The binder covers a largely helical surface of a phage XkdN-like protein from Lactobacillales, where hydrophobic side chains are bordered by acidic ones. Binder helix 1 lies along this surface, helix 3 meets the target's C-terminal helix, and a loop pairs with a target strand.

Target: MTTSIKDFILKDITSIEETKEIWFPQFKSPFVVRSIGAEEFKKIQDEATITTRNRKTGVSTSKTDGDRLIDLLIAKSVVTPDLSNDELQKAYGTTADAAGTARKMLKAGQYGDLVDEVQKISGFDVDDMVEELKK

Starting binder: SAEMAFRLVRAMLMADVKELIQEHGYSIPEAKETVRRMILEQDKGVPRERLLRGLDEFIRRIQ

Structure prediction before any mutation:
């Protein structure tokens, strides 16, 4: 049997996207988050990374801002509510700040729960990766 | 928070280990050393010692 490259071509490339509803007691409707693919995650990491160059030595260094990484992940992954909606942002006083909107809507532990769920459905659950690699 | 950032960065680094092994044919020691160098060479915004310990634990768990 010959493996064809076409066996690896999805009819709908977005079909690997997963979503999950997450209910918080203060709201009547669930948050809905989507999985973040590998390429998009790398772009998020790059966006959260600051590269500086020492002008005297020419040496470049990079530092990832962990808080910005988390905020970008949330901003990109939350489908519902639309964190960029003008009415929502006005209500929470967070104009042009999607992640800040979520932070104002949620308790700190709830925001952390949201991050954890996005990681899980995106395939970044460490326990799942261990089991996958042991096969 | 600092704990959230650590867990996210750790998960990303472990995904790099997985990719090196599964997609690029690295042995477990080769993938470990590659990611260890990444941790030492780039400030990931979390304490390097925590990331190195997380890498060691992950490698131990997959062997």

All structures and effects described here come from computational prediction, not measurement. Each mutant is built on and compared with the best design so far, called the parent sequence.

## Mutant 1: A11M

The A11M mutant is predicted to associate far less readily than the parent sequence. In helix 1, A11 rests against target F124. With methionine, the model finds no reliable binding mode, possibly because the longer side chain crowds this contact.

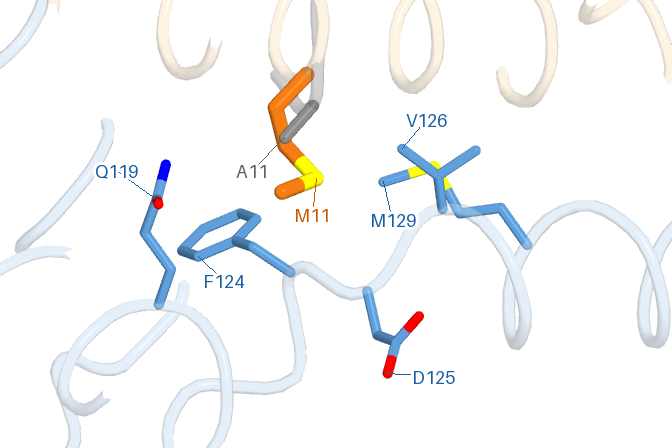
A11M near target Q119, F124 and V126, with the old side chain gray, the new one orange and target residues blue. Dashes in these pictures mark polar contacts in a single prediction; the text follows the consensus of the predictions, so the two can differ.

## Mutant 2: M4R, F58E, R61Y

Per the model, M4R, F58E and R61Y together probably impair recognition severely. Binder M4 and F58 normally cover hydrophobic patches around target I70 and V130, while R61 pairs with target D127. Charging both patches and removing a salt bridge could each explain why no dependable complex emerges.

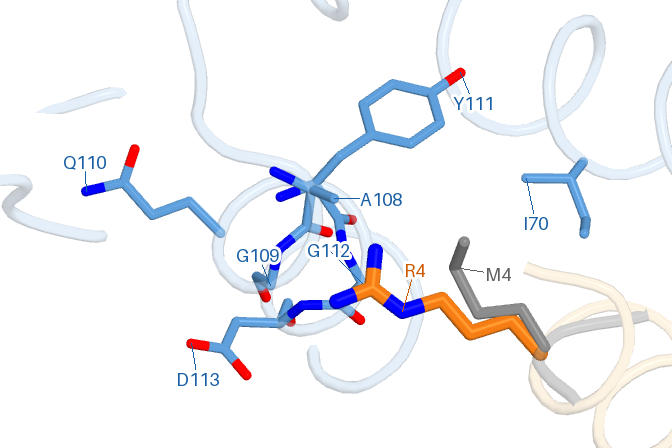
M4R overlaid on the parent's pose, near target I70, Y111 and G112.

## Mutant 3: S1R, K18V, R61M

The binder with S1R, K18V and R61M is a far weaker predicted hit, with no trustworthy placement. S1 only grazes the target, but K18 and R61 form salt bridges with target E132 and D127. Neutral replacements cannot keep these, a plausible though unisolated cause.

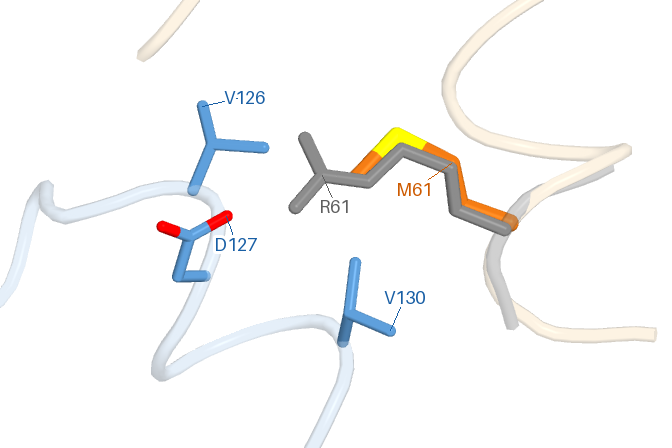
R61M beside target V126, D127 and V130.

## Mutant 4: D43N

The D43N mutant is expected to associate far less readily. Loop residue D43 makes backbone hydrogen bonds with target S62 and T64 and leans on target K63. Asparagine could keep those bonds, so the uncertain pose may reflect losing a negative charge beside that lysine.

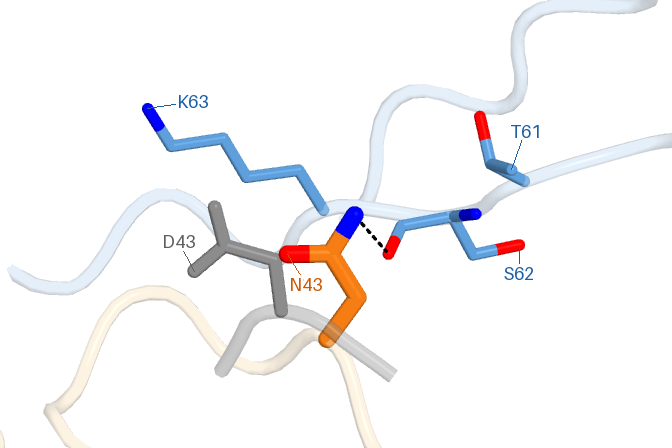
D43N beside target T61, S62 and K63.

## Mutant 5: A11F, A15S, R61L

In the model, A11F, A15S and R61L probably impair recognition. F11 reaches target F41, G123 through V126, and M129, while S15 shifts from target F124 to M129. L61 keeps target V130 but loses the salt bridge, and binder I21 leaves target L133. Broader contact at position 11 does not make the combination better.

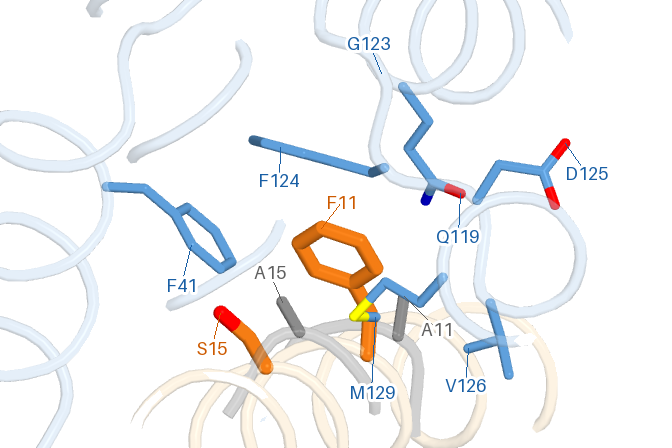
A11F and A15S among target F41, F124, V126 and M129.

## Mutant 6: S1T, K44E, I62T

With S1T, K44E and I62T, the binder is a much weaker computed hit and cannot be placed reliably. S1 and K44 are peripheral, whereas I62 in helix 3 sits against target V130 and L133. Polar threonine may cover these poorly, though the charge reversal at 44 could also matter.

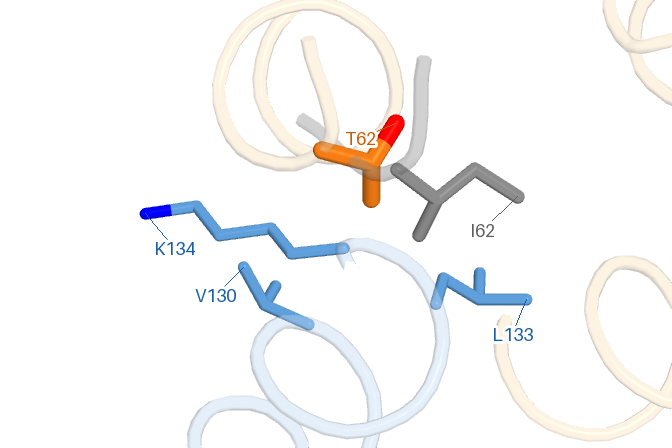
I62T near target V130, L133 and K134.

## Mutant 7: L8K, V9T, K44E

The mutant carrying L8K, V9T and K44E is predicted to associate far less readily, with no settled pose. L8 in helix 1 nestles among target F41, L69, I70, L73 and Q119, while V9 only brushes target L69. Burying lysine in this mostly nonpolar pocket is a likely cost, but the mutations are not separated here.

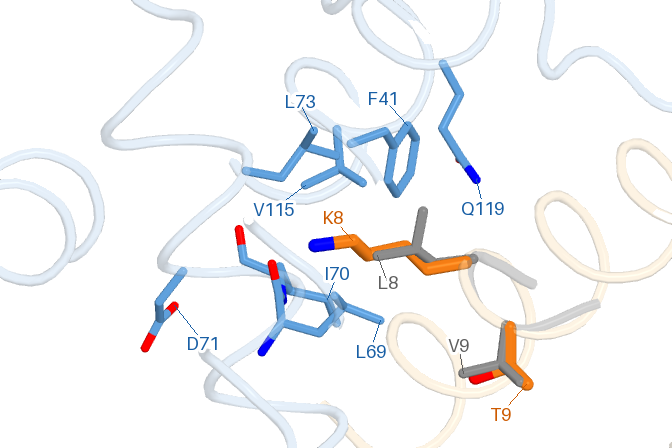
L8K and V9T overlaid on the parent's pose, near target F41, L69 and L73.

## Mutant 8: R7K

Per the model, R7K probably leaves recognition intact. Lysine keeps the salt bridge from helix 1 to target D116, suggesting that either positive side chain serves in this background. The parent sequence retains R7.

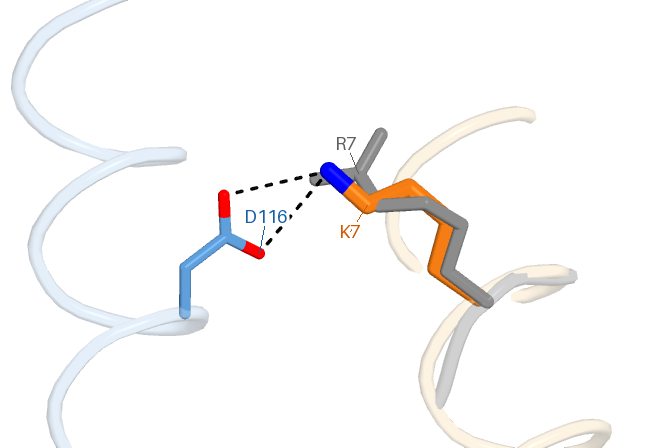
R7K beside target D116.

## Mutant 9: K44Y

The binder with K44Y is a stronger predicted hit than the parent sequence. In the loop, K44 skims target Q45 and T64, and tyrosine skims only T64, so the contacts do not explain the gain. K44Y is carried forward.

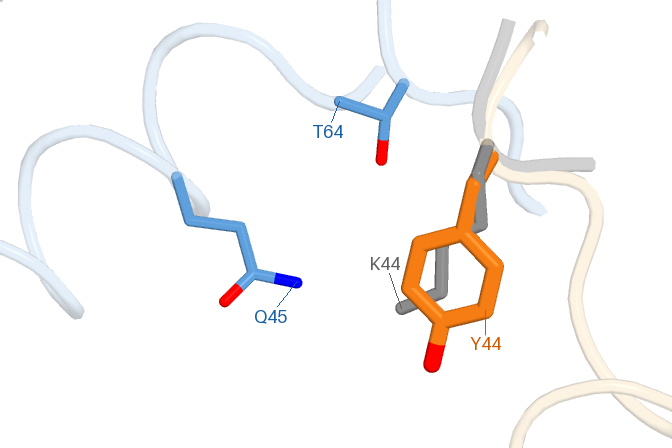
K44Y near target Q45 and T64.

## Mutant 10: L8Y

The L8Y mutant is modelled as associating far less readily. Leucine's fit against target F41, L69, I70 and L73 gives way to an unreliable pose. With the present neighbors on helix 1, the larger, hydroxyl-bearing ring may be unable to settle into the pocket.

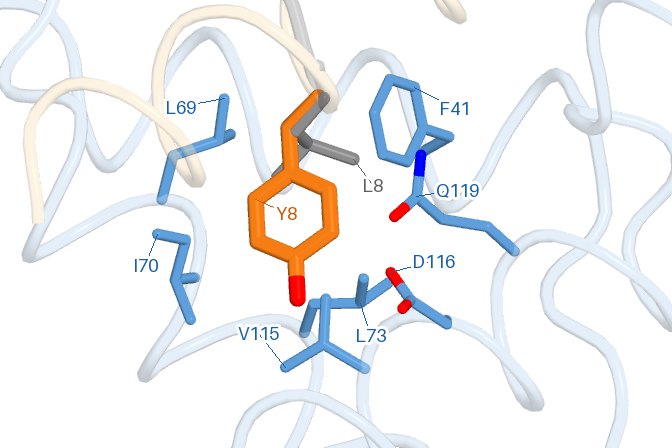
L8Y overlaid on the parent's pose, among target F41, L73 and Q119.

## Mutant 11: A11P

According to the model, A11P probably impairs recognition. Position 11 trades target F124 for V126. Binder R7 and L8 gain hydrogen bonds to target G112 and Q119, but M14 loses target V126 and M129, and D16 loses a salt bridge with target K42. Proline may distort helix 1.

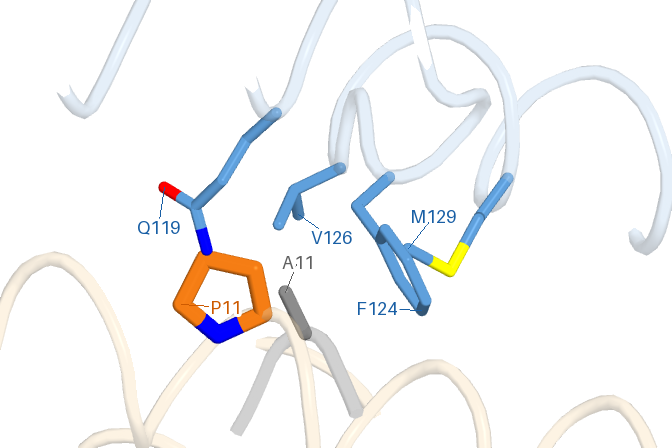
A11P near target F124, V126 and M129.

## Mutant 12: L8E

With L8E, the binder is a far weaker predicted hit, lacking a credible pose. The pocket around target F41 and L73, which accepts leucine, presumably cannot repay the cost of stripping water from a carboxylate.

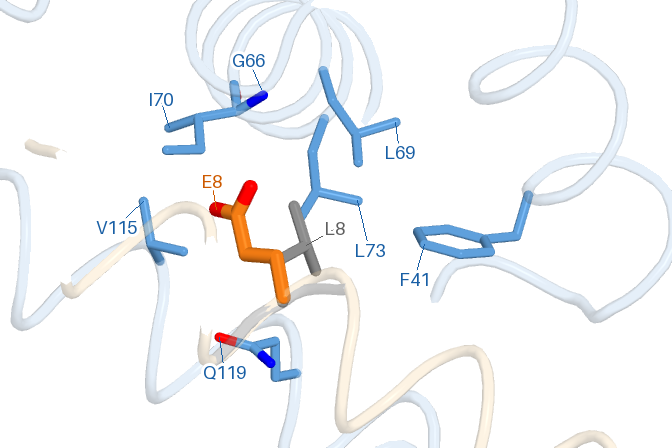
L8E overlaid on the parent's pose, among target F41, L69 and L73.

## Mutant 13: L8K

The L8K mutant is expected to associate far less readily, and its placement is again uncertain. Lysine alone is enough to do this, so the leucine pocket appears to reject charge of either sign.

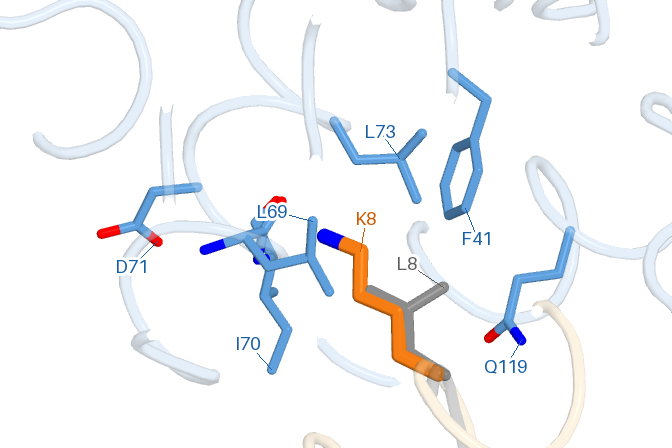
L8K overlaid on the parent's pose, among target F41, I70 and L73.

## Mutant 14: M12D, H24R, K32Y

Per the model, M12D, H24R and K32Y probably leave recognition about the same. M12 touches target F41 and Q45, while D12 keeps F41 and forms a salt bridge with target K42. This may offset lost contacts from binder M14, A15 and D43 to target M129, F124 and S62, respectively. Positions 24 and 32 make no consistent contact, and none of these mutations is kept.

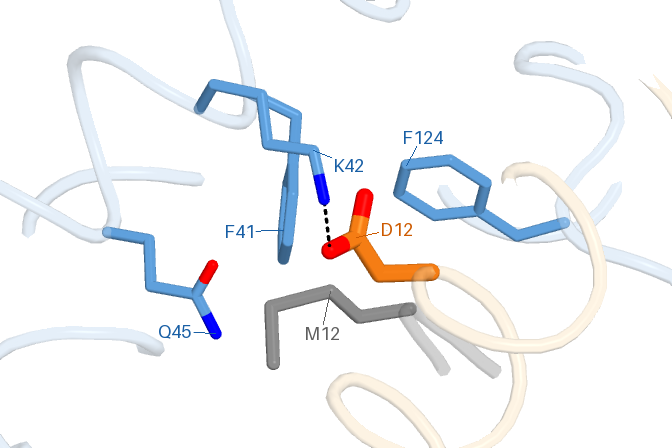
M12D near target F41, K42 and Q45.

## Mutant 15: A11G

The binder with A11G is a stronger computed hit. Glycine gives up alanine's packing against target F124 and only grazes the surface, but the backbone of binder R7 now hydrogen-bonds to target Q119, and R10 reaches target V126. Although glycine usually destabilizes helices, removing the methyl group may let this one sit closer. A11G joins K44Y in the parent sequence.

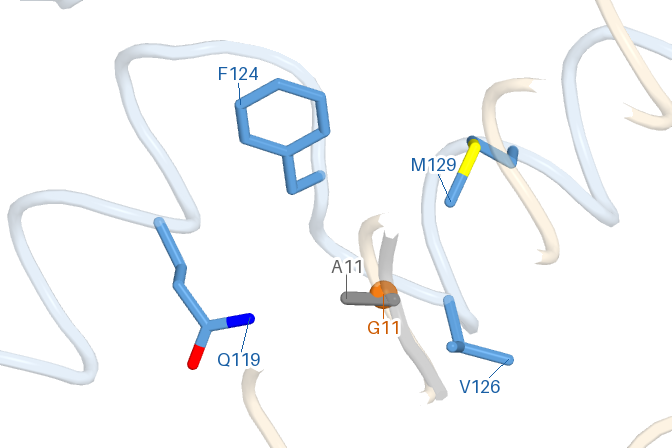
A11G near target Q119, F124 and V126.

## Mutant 16: A2N, L8Y, M12T

The mutant with A2N, L8Y and M12T is predicted to associate more readily, and all three mutations are carried forward. Y8 keeps target F41, L73 and Q119, exchanges L69 and I70 for V118 and F124, and hydrogen-bonds to target S122. T12 keeps target F41 and swaps Q45 for F124, while N2 newly brushes target D67. Binder M4 and A5 gain target V115 and I70, respectively.

L8Y alone fares very poorly in mutant 10, so context matters. The smaller G11 and T12 may make room for the ring, but no mutant isolates their roles.

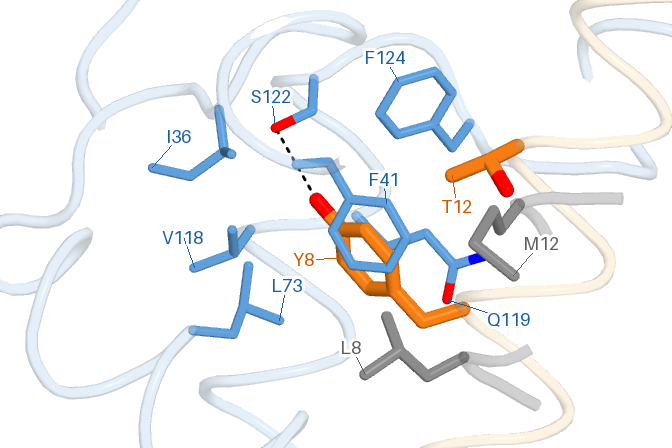
L8Y and M12T among target F41, V118, S122 and F124.

## Mutant 17: E3D, R7K, G54L

In the model, E3D, R7K and G54L probably impair recognition severely, leaving no dependable pose. E3 and G54 have no stable target contacts, while R7 engages target D116 and Q119. R7K is tolerated in an earlier parent, so altered helix stability or internal packing is possible, but the contacts do not identify the cause.

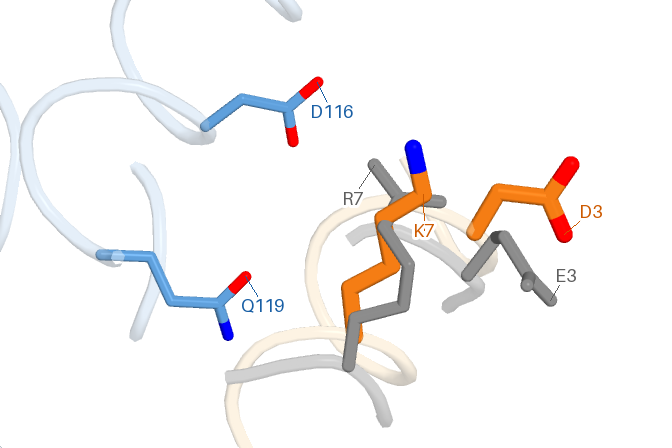
R7K and E3D with target D116 and Q119.

## Mutant 18: R7Y

With R7Y, the binder is a far weaker predicted hit and has no reliable placement. Tyrosine cannot replace arginine's salt bridge to target D116, which suggests that positive charge matters here.

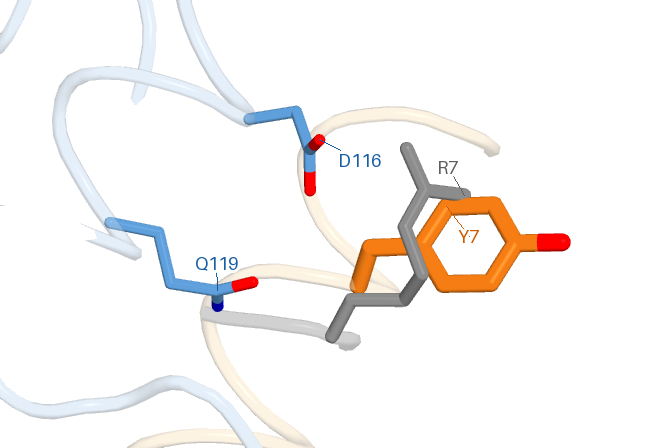
R7Y near target D116 and Q119.

## Final design

The best design is mutant 16, carrying A2N, L8Y, A11G, M12T and K44Y. It has a confidently modelled interface and is predicted to bind far better than the starting binder.

Final binder: SNEMAFRYVRGTLMADVKELIQEHGYSIPEAKETVRRMILEQDYGVPRERLLRGLDEFIRRIQ

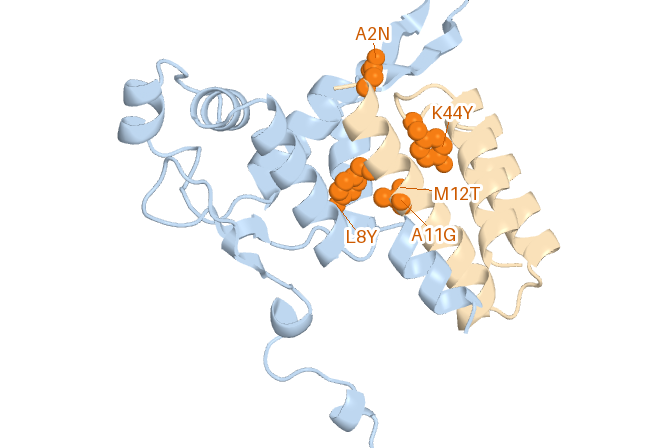
The final complex, with the target pale blue, the binder pale orange and side chains that differ from the start as orange spheres.

The predictions favor an uncharged, largely hydrophobic anchor at binder position 8, facing target F41 and L73. Leucine serves, and tyrosine is favored in the company of N2, G11 and T12. Glycine is the best residue tried at 11, position 12 can accept polar side chains, and tyrosine beats lysine at 44 for unclear reasons.

Around this center, the favored designs keep binder M4, M14, F58 and I62 hydrophobic, retain D43 beside the target strand, and place positive side chains at 7, 18 and 61 opposite target D116, E132 and D127. Among these, only 7 and 43 are tested singly. The predictions argue against charge at 8, methionine or proline at 11, tyrosine at 7 and asparagine at 43.